# Antibody mutations against an SMI1/KNR4 family protein

The target is an SMI1/KNR4 family protein from Streptomycetaceae.

Target sequence: MSMGLPGWIGDVLDARRREFVESPDDEGIFGPPILRAGATEEDITRLRARFSQPLKEHYVEFLRHSDGMENFALGRPVYGSRDWLSGRAEEESEEFLQVLKNILRLDVGIPDGAEIIPISMEEDRTSGVFMIPPGDRRGRIFWLSHGDLCFYSDLRQLFRWAVSYDPSEINWTP

Starting antibody Fv, with VH and VL each numbered sequentially: VH: QVQLQQSGAELMKPGASVKISCKATGYNFTRRIYAWVKQRPGHGLEWIGEIWVQFGYANYNEKFKGKATFTADTSSNTAYMQLSSLTSEDSAVYYCARQSDTSGSFLYWGQGTTLTVSS VL: DIQMTQTTSSLSASLGDRVTISCRASQDIRRNLNWYQQKPDGTVKLLIYYAIRLQSGVPSRFSGSGSGTDYSLTISNLEQEDIATYFCQQYRSLKATFGGGTKLEIK

A model of the two together, with the target as the first chain:
Amino acid sequence: MSMGLPGWIGDVLDARRREFVESPDDEGIFGPPILRAGATEEDITRLRARFSQPLKEHYVEFLRHSDGMENFALGRPVYGSRDWLSGRAEEESEEFLQVLKNILRLDVGIPDGAEIIPISMEEDRTSGVFMIPPGDRRGRIFWLSHGDLCFYSDLRQLFRWAVSYDPSEINWTP
Amino acid sequence: QVQLQQSGAELMKPGASVKISCKATGYNFTRRIYAWVKQRPGHGLEWIGEIWVQFGYANYNEKFKGKATFTADTSSNTAYMQLSSLTSEDSAVYYCARQSDTSGSFLYWGQGTTLTVSS
Amino acid sequence: DIQMTQTTSSLSASLGDRVTISCRASQDIRRNLNWYQQKPDGTVKLLIYYAIRLQSGVPSRFSGSGSGTDYSLTISNLEQEDIATYFCQQYRSLKATFGGGTKLEIK
């Protein structure tokens, strides 16, 4: 094994495993949280070709360790290449992207017409994490969650939040 | 902590309009979603829609489009619902509710506002 | 639209009983379901979110279960203060819908 699991990924997995033990899934609905097989370099190449913007470095790093994750945080997935190739990511984000079109007209720091890549959608479709093209803003990741809009320069900030769901774990400083 | 205080009961004539207020105390009024819910006697709860305050974006139940209009005033931390062209079917208790910080649930509820529309 | 059905509109039970209230969705809602309590004075309170998660400050005698289209709220060791109407609500879609409610009465 030429690469170990980065701590920022492993910490989320450990947190979800603790939750699973502490809140037994008697009906087998969630299952134990596990990483998927990592995306191959061909999978990553096909995913890059799907979009006009370059993928964020830490997102690609995550995909190499796990091609998405189903039980990432509070029932929301993080999408991998297979979620995009199957059409799942597009289907699950479609309704929320319509909401975004209306919000984005309000000059919220995202250029009109920018390519927006859903990375994670909450199951209730009122929250999502998105990647946008490089530009004057340093944050390429934004989180629109329950009426609040936040920008991040680093996907690892989302992962740190997912460990404990504590807002103080979110760091805007690059 | 977060509390929602609604305006008092209203007695209205058919054809009129009414504006119900929902004043929020606590933190972060602007960065939250506020829903409006109707309850007629002998009926369950019915979601009218919601406003995403930061953006002024309102999402209405199709049944209430043209009937309900949502606004918010961030200087007074108050959400509003206006109901137009009132009929007896608009007689109900109306609730405002604020969405949780972490889930799609409505964690905070106002006390309700009774609207009576009588001919 | 996603329809939510609570077929039992009224339920009577004795203090100390275990009570189960059912809720059915017209399609799979993947546990995107809340339970609310409405007291006789009209006060509404969130009990359970994500079908199974207990809201902070809610007594542990309340629990939720279910998946797919079928969900339940269970109250163990029924107390006088539990007299209320209980509503389920789905949030799988942006358009929220509620069940018709189940009124709980003490014999």

All structures and outcomes here come from computation, not measurement.

## 1. VL Y50N

VL Tyr50, in CDR-L2, packs against target Phe30 and hydrogen-bonds to target Glu123. Can I order Y50N without worrying about losing binding?

Result: Yes, predicted binding holds steady. Asn50 makes no lasting target contact, which suggests that the tyrosine contributes little here. The starting design remains the incumbent.

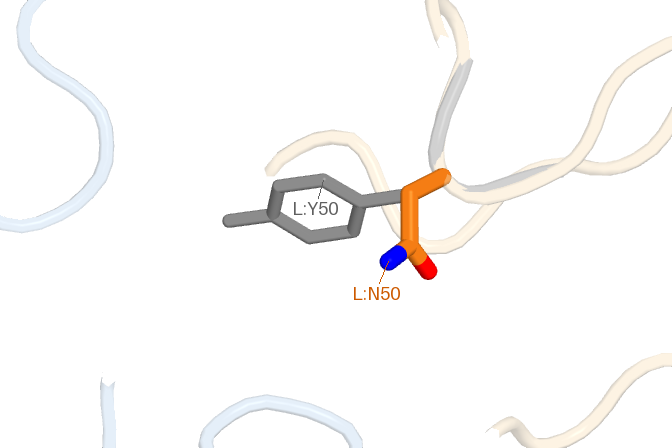
VL Y50N, with no target residue near enough to draw; close-ups show old side chains in gray, new ones in orange and target residues in blue. Each close-up shows one of several predicted models, with close polar atoms joined by dashes; only those that persist from model to model count as bonds in the text.

## 2. VH D101N

VH Asp101, in CDR-H3, only grazes target His146. Is the D101N variant an upgrade or a downgrade for binding?

Result: A predicted downgrade, so it is dropped. Asn101 brushes target Ser145 and His146, and these faint contacts do not explain the loss.

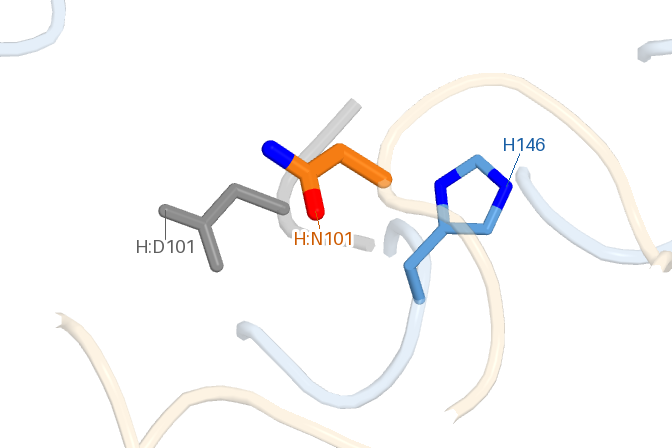
VH D101N with target His146.

## 3. VH Y57D + G104V

VH Tyr57, in CDR-H2, rests on Val99 and Asn102 of a target helix. VH Gly104, in CDR-H3, makes a backbone hydrogen bond to target Asp124. Suppose Y57D + G104V were present. Would the antibody become a poorer binder?

Result: Yes, a far poorer one in the prediction, and the incumbent stays. The variant cannot be placed reliably on the target. Aspartate may put a charge against a partly nonpolar surface, or branched valine may crowd CDR-H3; the trial cannot separate the two.

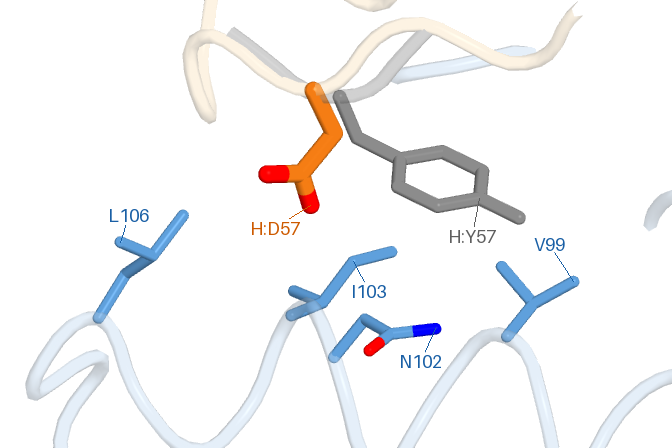
VH Y57D with target Val99, Asn102, Ile103 and Leu106.

## 4. VH D101L + G104N

VH Asp101 sits at the fringe of target His146, while the backbone of VH Gly104 bonds to target Asp124. How does D101L + G104N change binding?

Result: It sharply erodes predicted binding and is discarded. No dependable model of the complex emerges. Two larger side chains might distort CDR-H3, though neither can be blamed individually.

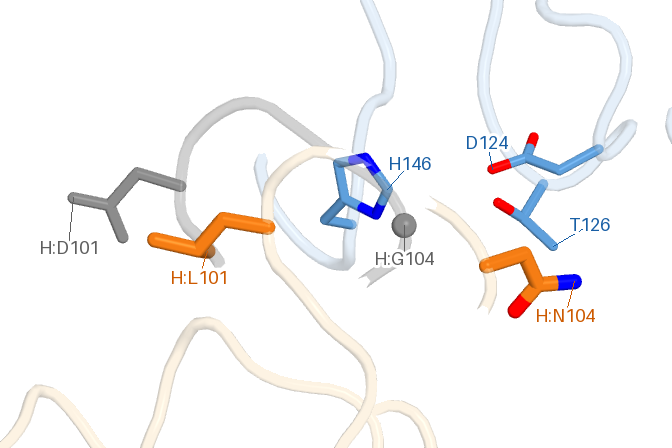
VH D101L + G104N with target Asp124, Thr126 and His146.

## 5. VH R31N + S103A

VH Arg31, in CDR-H1, lies against target Asp148 and forms a salt bridge with it. VH Ser103, in CDR-H3, makes a backbone hydrogen bond to target His146. Can I order R31N + S103A without risking binding?

Result: No, binding is expected to drop steeply, so the incumbent stands. The binding geometry becomes uncertain. Neutral asparagine cannot replace the salt bridge, a plausible cause, but losing the serine hydroxyl could also matter.

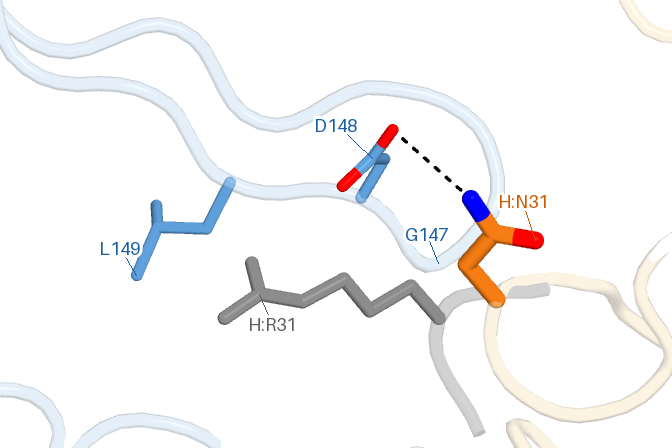
VH R31N with target Gly147, Asp148 and Leu149.

## 6. VH G104A + VL Y91S

VH Gly104 and VL Tyr91, in CDR-L3, both meet target Asp124, the first by a backbone hydrogen bond and the second by packing. Is G104A + Y91S an upgrade or a downgrade?

Result: A predicted upgrade, and the new incumbent. VH Ala104 keeps the hydrogen bond and adds packing against target Asp124 and Thr126, while VL Ser91 only skims Asp124. The added methyl may fill a small gap as the shorter serine frees space nearby, but the gain belongs to the pair.

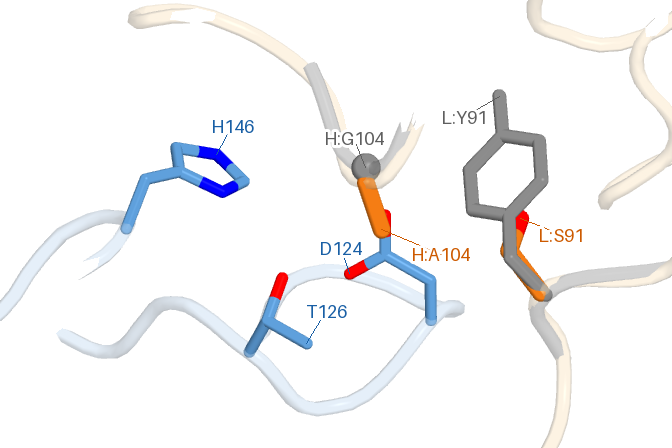
VH G104A + VL Y91S with target Asp124, Thr126 and His146.

## 7. VH S103V + VL L94P

VH Ser103 bonds through its backbone to target His146, and VL Leu94, in CDR-L3, leans on target Glu95. With S103V + L94P, would the antibody become a poorer binder?

Result: Yes, it is modelled as poorer and is not kept. VL Pro94 packs against target Glu95 and Arg125. VH Val103 loses the His146 bond, which passes to the backbone of VH Thr102. Farther away, VH Arg31 loses a hydrogen bond to the backbone of target Leu149, and VH Arg32 loses its salt bridge to target Asp148. Either conformationally restricted newcomer may have shifted the loops.

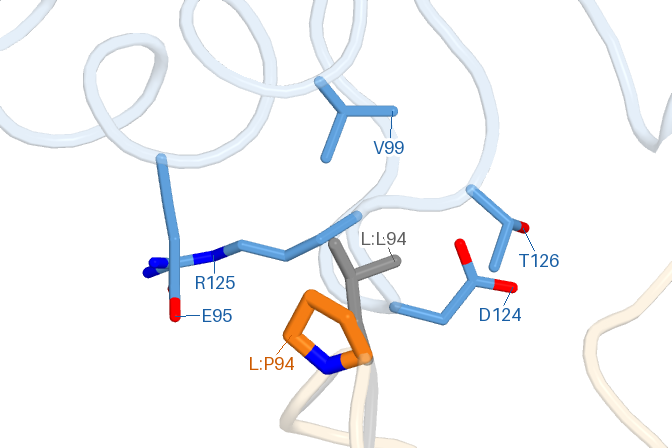
VL L94P with target Glu95, Val99, Asp124, Arg125 and Thr126.

## 8. VH R32K

In the incumbent, VH Arg32 of CDR-H1 forms a salt bridge with target Asp148. What does R32K do to binding?

Result: It leaves predicted binding about as is, and the arginine stays. Lys32 gives up the bridge and only brushes target His146 and Gly147. The bridge appears dispensable, perhaps because VH Arg31 also pairs with Asp148.

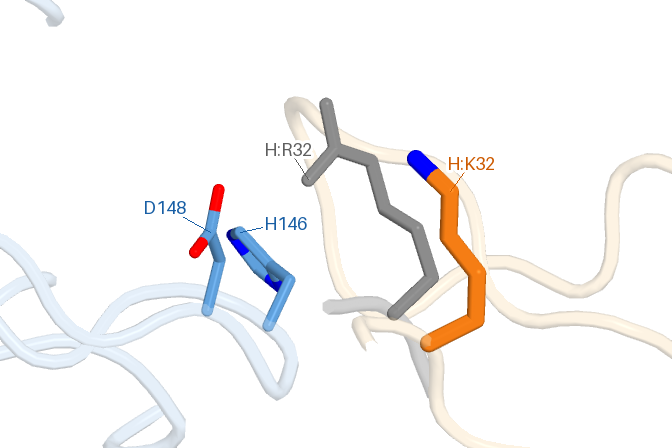
VH R32K with target His146 and Asp148.

## 9. VH R31L + VL R30F

VH Arg31 packs and pairs with target Asp148 and hydrogen-bonds to the backbone of target Leu149. VL Arg30, in CDR-L1, forms salt bridges with target Glu92 and Glu123, also resting against the latter. Can I order R31L + R30F without worrying about losing binding?

Result: No, predicted binding falls a long way, and both arginines stay. No trustworthy bound arrangement is found. Hydrophobic residues probably suit these acidic patches poorly, although the share of each mutation is unknown.

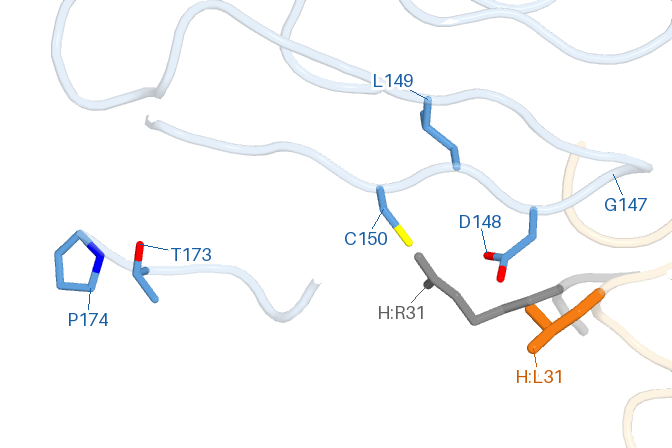
VH R31L with target Gly147, Asp148, Leu149, Cys150, Thr173 and Pro174.

## 10. VH D101T

VH Asp101 makes only glancing contact with target Ser145 and His146. Is D101T an upgrade or a downgrade?

Result: Neither; it is a predicted sideways move and is not adopted. Thr101 grazes the same residues. A negative charge therefore seems unnecessary here, and charge loss alone is unlikely to explain the earlier asparagine result.

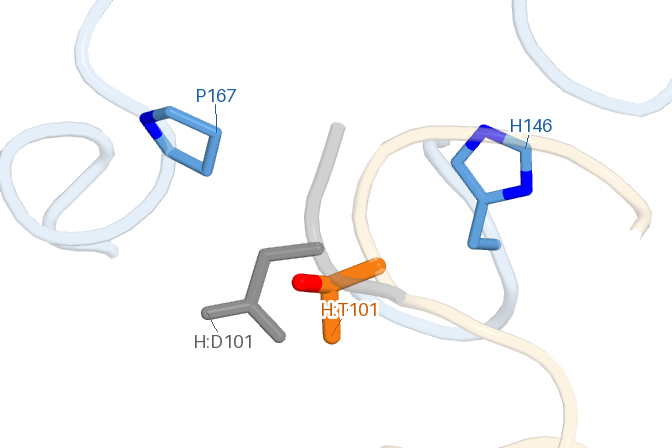
VH D101T with target His146 and Pro167.

## 11. VH S103Y + VL R30L

VH Ser103 has its backbone bond to target His146, and VL Arg30 its salt bridges to target Glu92 and Glu123. Suppose S103Y + R30L were present. Would binding be poorer?

Result: Yes, far poorer by prediction, so the incumbent is unchanged. VH Tyr103 merely skims target Glu122, Asp124 and His146, and VL Leu30 hardly reaches Glu123. VH Thr102 gains packing on target Ile170. Losing both the hydrogen bond and the salt bridges probably outweighs that gain.

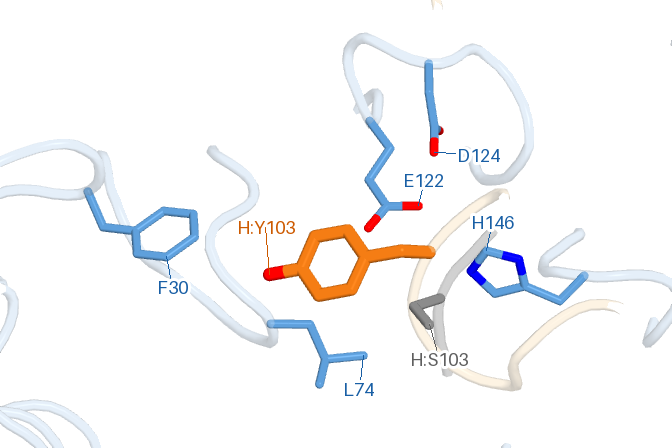
VH S103Y with target Phe30, Leu74, Glu122, Asp124 and His146.

## 12. VH F55K + Y57F

VH Phe55, in CDR-H2, nestles among target Ile103, Val108, Leu144 and Leu149. Nearby VH Tyr57 covers target Val99 and Asn102. How does F55K + Y57F change binding?

Result: It severely erodes computed binding and is set aside. The variant has no convincing placement. Putting charged lysine into a hydrophobic patch is the likelier cause, since Y57F removes only a hydroxyl, but neither is tested alone.

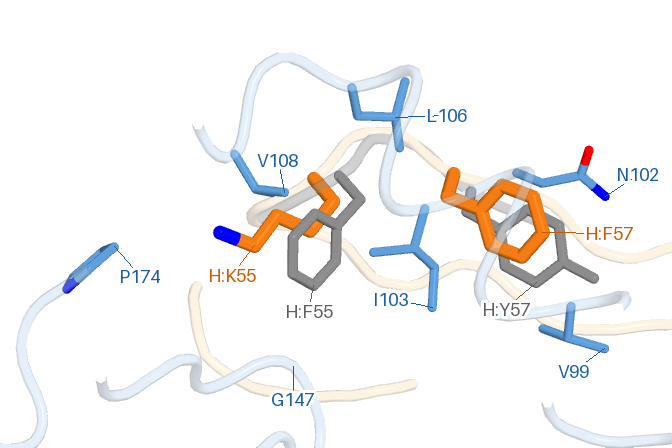
VH F55K + Y57F with target Val99, Asn102, Ile103, Leu106 and Val108.

## 13. VH W52D + A104Q

VH Trp52, in CDR-H2, packs against target Phe96, Val99, Ile103, Leu144 and Gly147. VH Ala104 sits against target Asp124 and Thr126, with its backbone bond to Asp124. Can I order W52D + A104Q without risking binding?

Result: No, a large loss is predicted, and the incumbent holds. The complex cannot be modelled with confidence. Aspartate would swap a broad nonpolar surface for a charge, and glutamine may be too long for position 104. Either could be responsible.

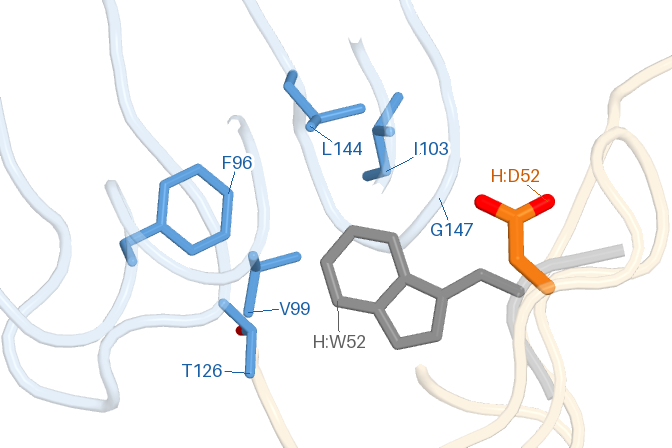
VH W52D with target Phe96, Val99, Ile103, Thr126, Leu144 and Gly147.

## 14. VH W52Y + VL R31Y

VH Trp52 spans the target's hydrophobic surface around Phe96, Val99, Ile103 and Leu144. VL Arg31, in CDR-L1, lies against target Ile29. Is W52Y + R31Y an upgrade or a downgrade?

Result: An upgrade in the prediction, and it becomes the incumbent. VH Tyr52 retains target Val99, Ile103 and Gly147, while VL Tyr31 still covers target Ile29. VH Tyr57 gains a hydrogen bond to target Asn102, and VL Leu94 reaches target Phe96. VL Tyr50 gains a hydrogen bond to target Glu122 but leaves target Phe30, and VH Arg32 loses its salt bridge. The smaller ring at VH 52 may let the interface resettle, or a ring at VL 31 may suit its nonpolar neighbor better.

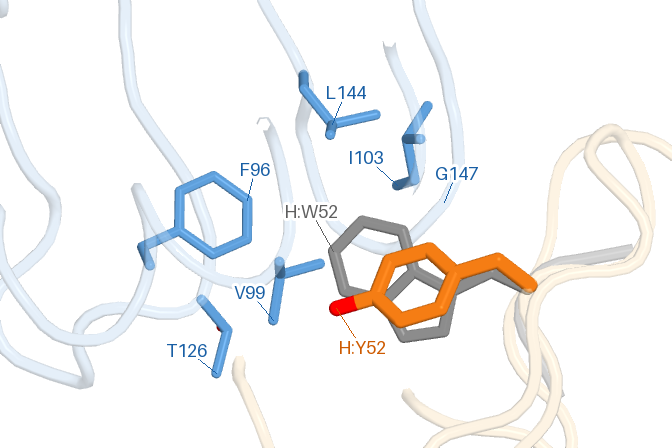
VH W52Y with target Phe96, Val99, Ile103, Thr126, Leu144 and Gly147.

## 15. VL I52V

VL Ile52, in CDR-L2, rests on target Glu27 and Ile29. Suppose I52V were present. Would the antibody become a poorer binder?

Result: No, it is expected to be about as good as before, and isoleucine stays. Val52 keeps both contacts, and VL Tyr50 returns to target Phe30. Isoleucine's extra carbon seems to add little.

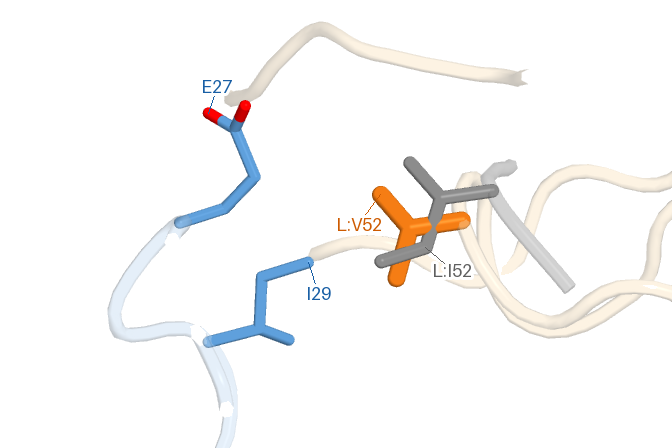
VL I52V with target Glu27 and Ile29.

## 16. VL N32V

VL Asn32, in CDR-L1, packs against target Asp124 and hydrogen-bonds to its backbone. What does N32V do to binding?

Result: It boosts predicted binding and joins the incumbent. Val32 gives up the hydrogen bond but packs against target Glu123 and Asp124. VL Tyr31 now also reaches target Phe30 and Glu123, and VL Tyr50 regains Phe30, while VL Leu94 loses target Phe96. Closer packing across the light chain probably outweighs the lost bond, since even acidic residues offer carbon surface to rest on.

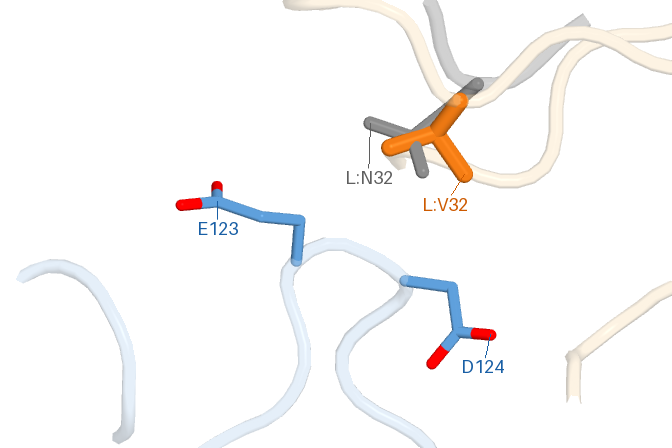
VL N32V with target Glu123 and Asp124.

## 17. VL I52V

With VL Val32 in place, VL Ile52 packs against target Ile29 alone. Can I order I52V in this background without worrying about losing binding?

Result: Yes, modelled binding holds steady, and the incumbent is retained. Val52 keeps the Ile29 contact, again suggesting that either branched side chain serves.

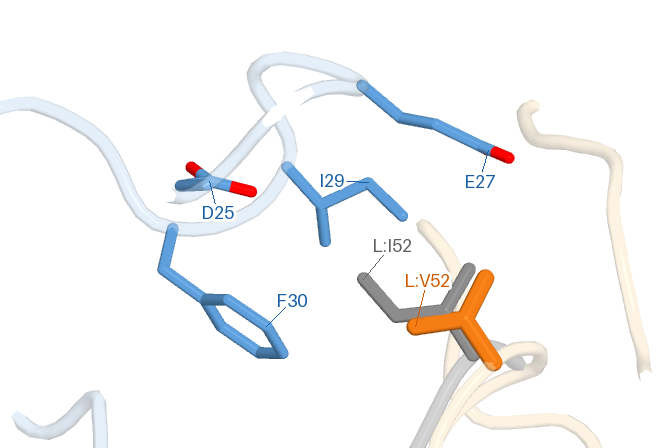
VL I52V with target Asp25, Glu27, Ile29 and Phe30.

## The overall best design

The best design comes from trial 16 and carries VH W52Y + G104A and VL R31Y + N32V + Y91S. It is predicted to bind far better than the starting antibody, with moderate confidence in the modelled interface.

Final sequence: VH: QVQLQQSGAELMKPGASVKISCKATGYNFTRRIYAWVKQRPGHGLEWIGEIYVQFGYANYNEKFKGKATFTADTSSNTAYMQLSSLTSEDSAVYYCARQSDTSASFLYWGQGTTLTVSS VL: DIQMTQTTSSLSASLGDRVTISCRASQDIRYVLNWYQQKPDGTVKLLIYYAIRLQSGVPSRFSGSGSGTDYSLTISNLEQEDIATYFCQQSRSLKATFGGGTKLEIK

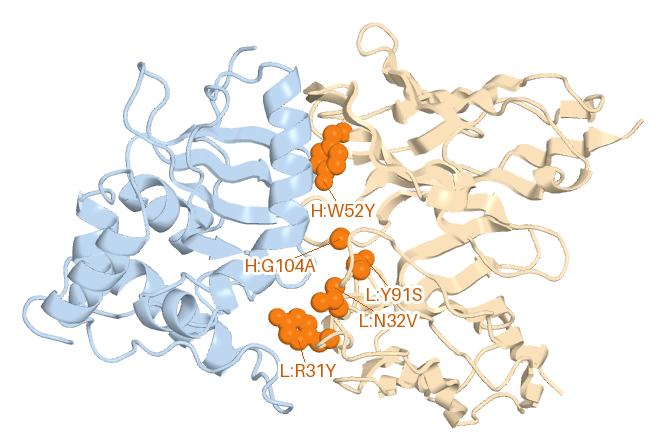
The final complex, with the target in pale blue, the antibody in pale orange and side chains that differ from the start as orange spheres.

## What does this target want from a binder?

The predictions favor aromatic residues at VH 52, 55 and 57, covering the target's hydrophobic surface around Val99, Ile103, Val108, Leu144 and Leu149. They also favor arginine at VH 31, facing target Asp148, and at VL 30, facing target Glu92 and Glu123.

In CDR-H3, small residues fare best: VH Ser103 and Ala104 make backbone hydrogen bonds to target His146 and Asp124, with Ala104 accompanied by VL Ser91. On the light chain, Tyr31 and Val32 provide packing across target Ile29, Phe30, Glu123 and Asp124. Modest changes at VH 32 and VL 52 appear to matter little.

The predictions argue against charges at the CDR-H2 aromatic positions, removal of either key arginine, bulkier residues at VH 103 or 104, and asparagine at VH 101. Apart from the last, these cautions rest on paired mutations, so the effect of each single change remains an inference.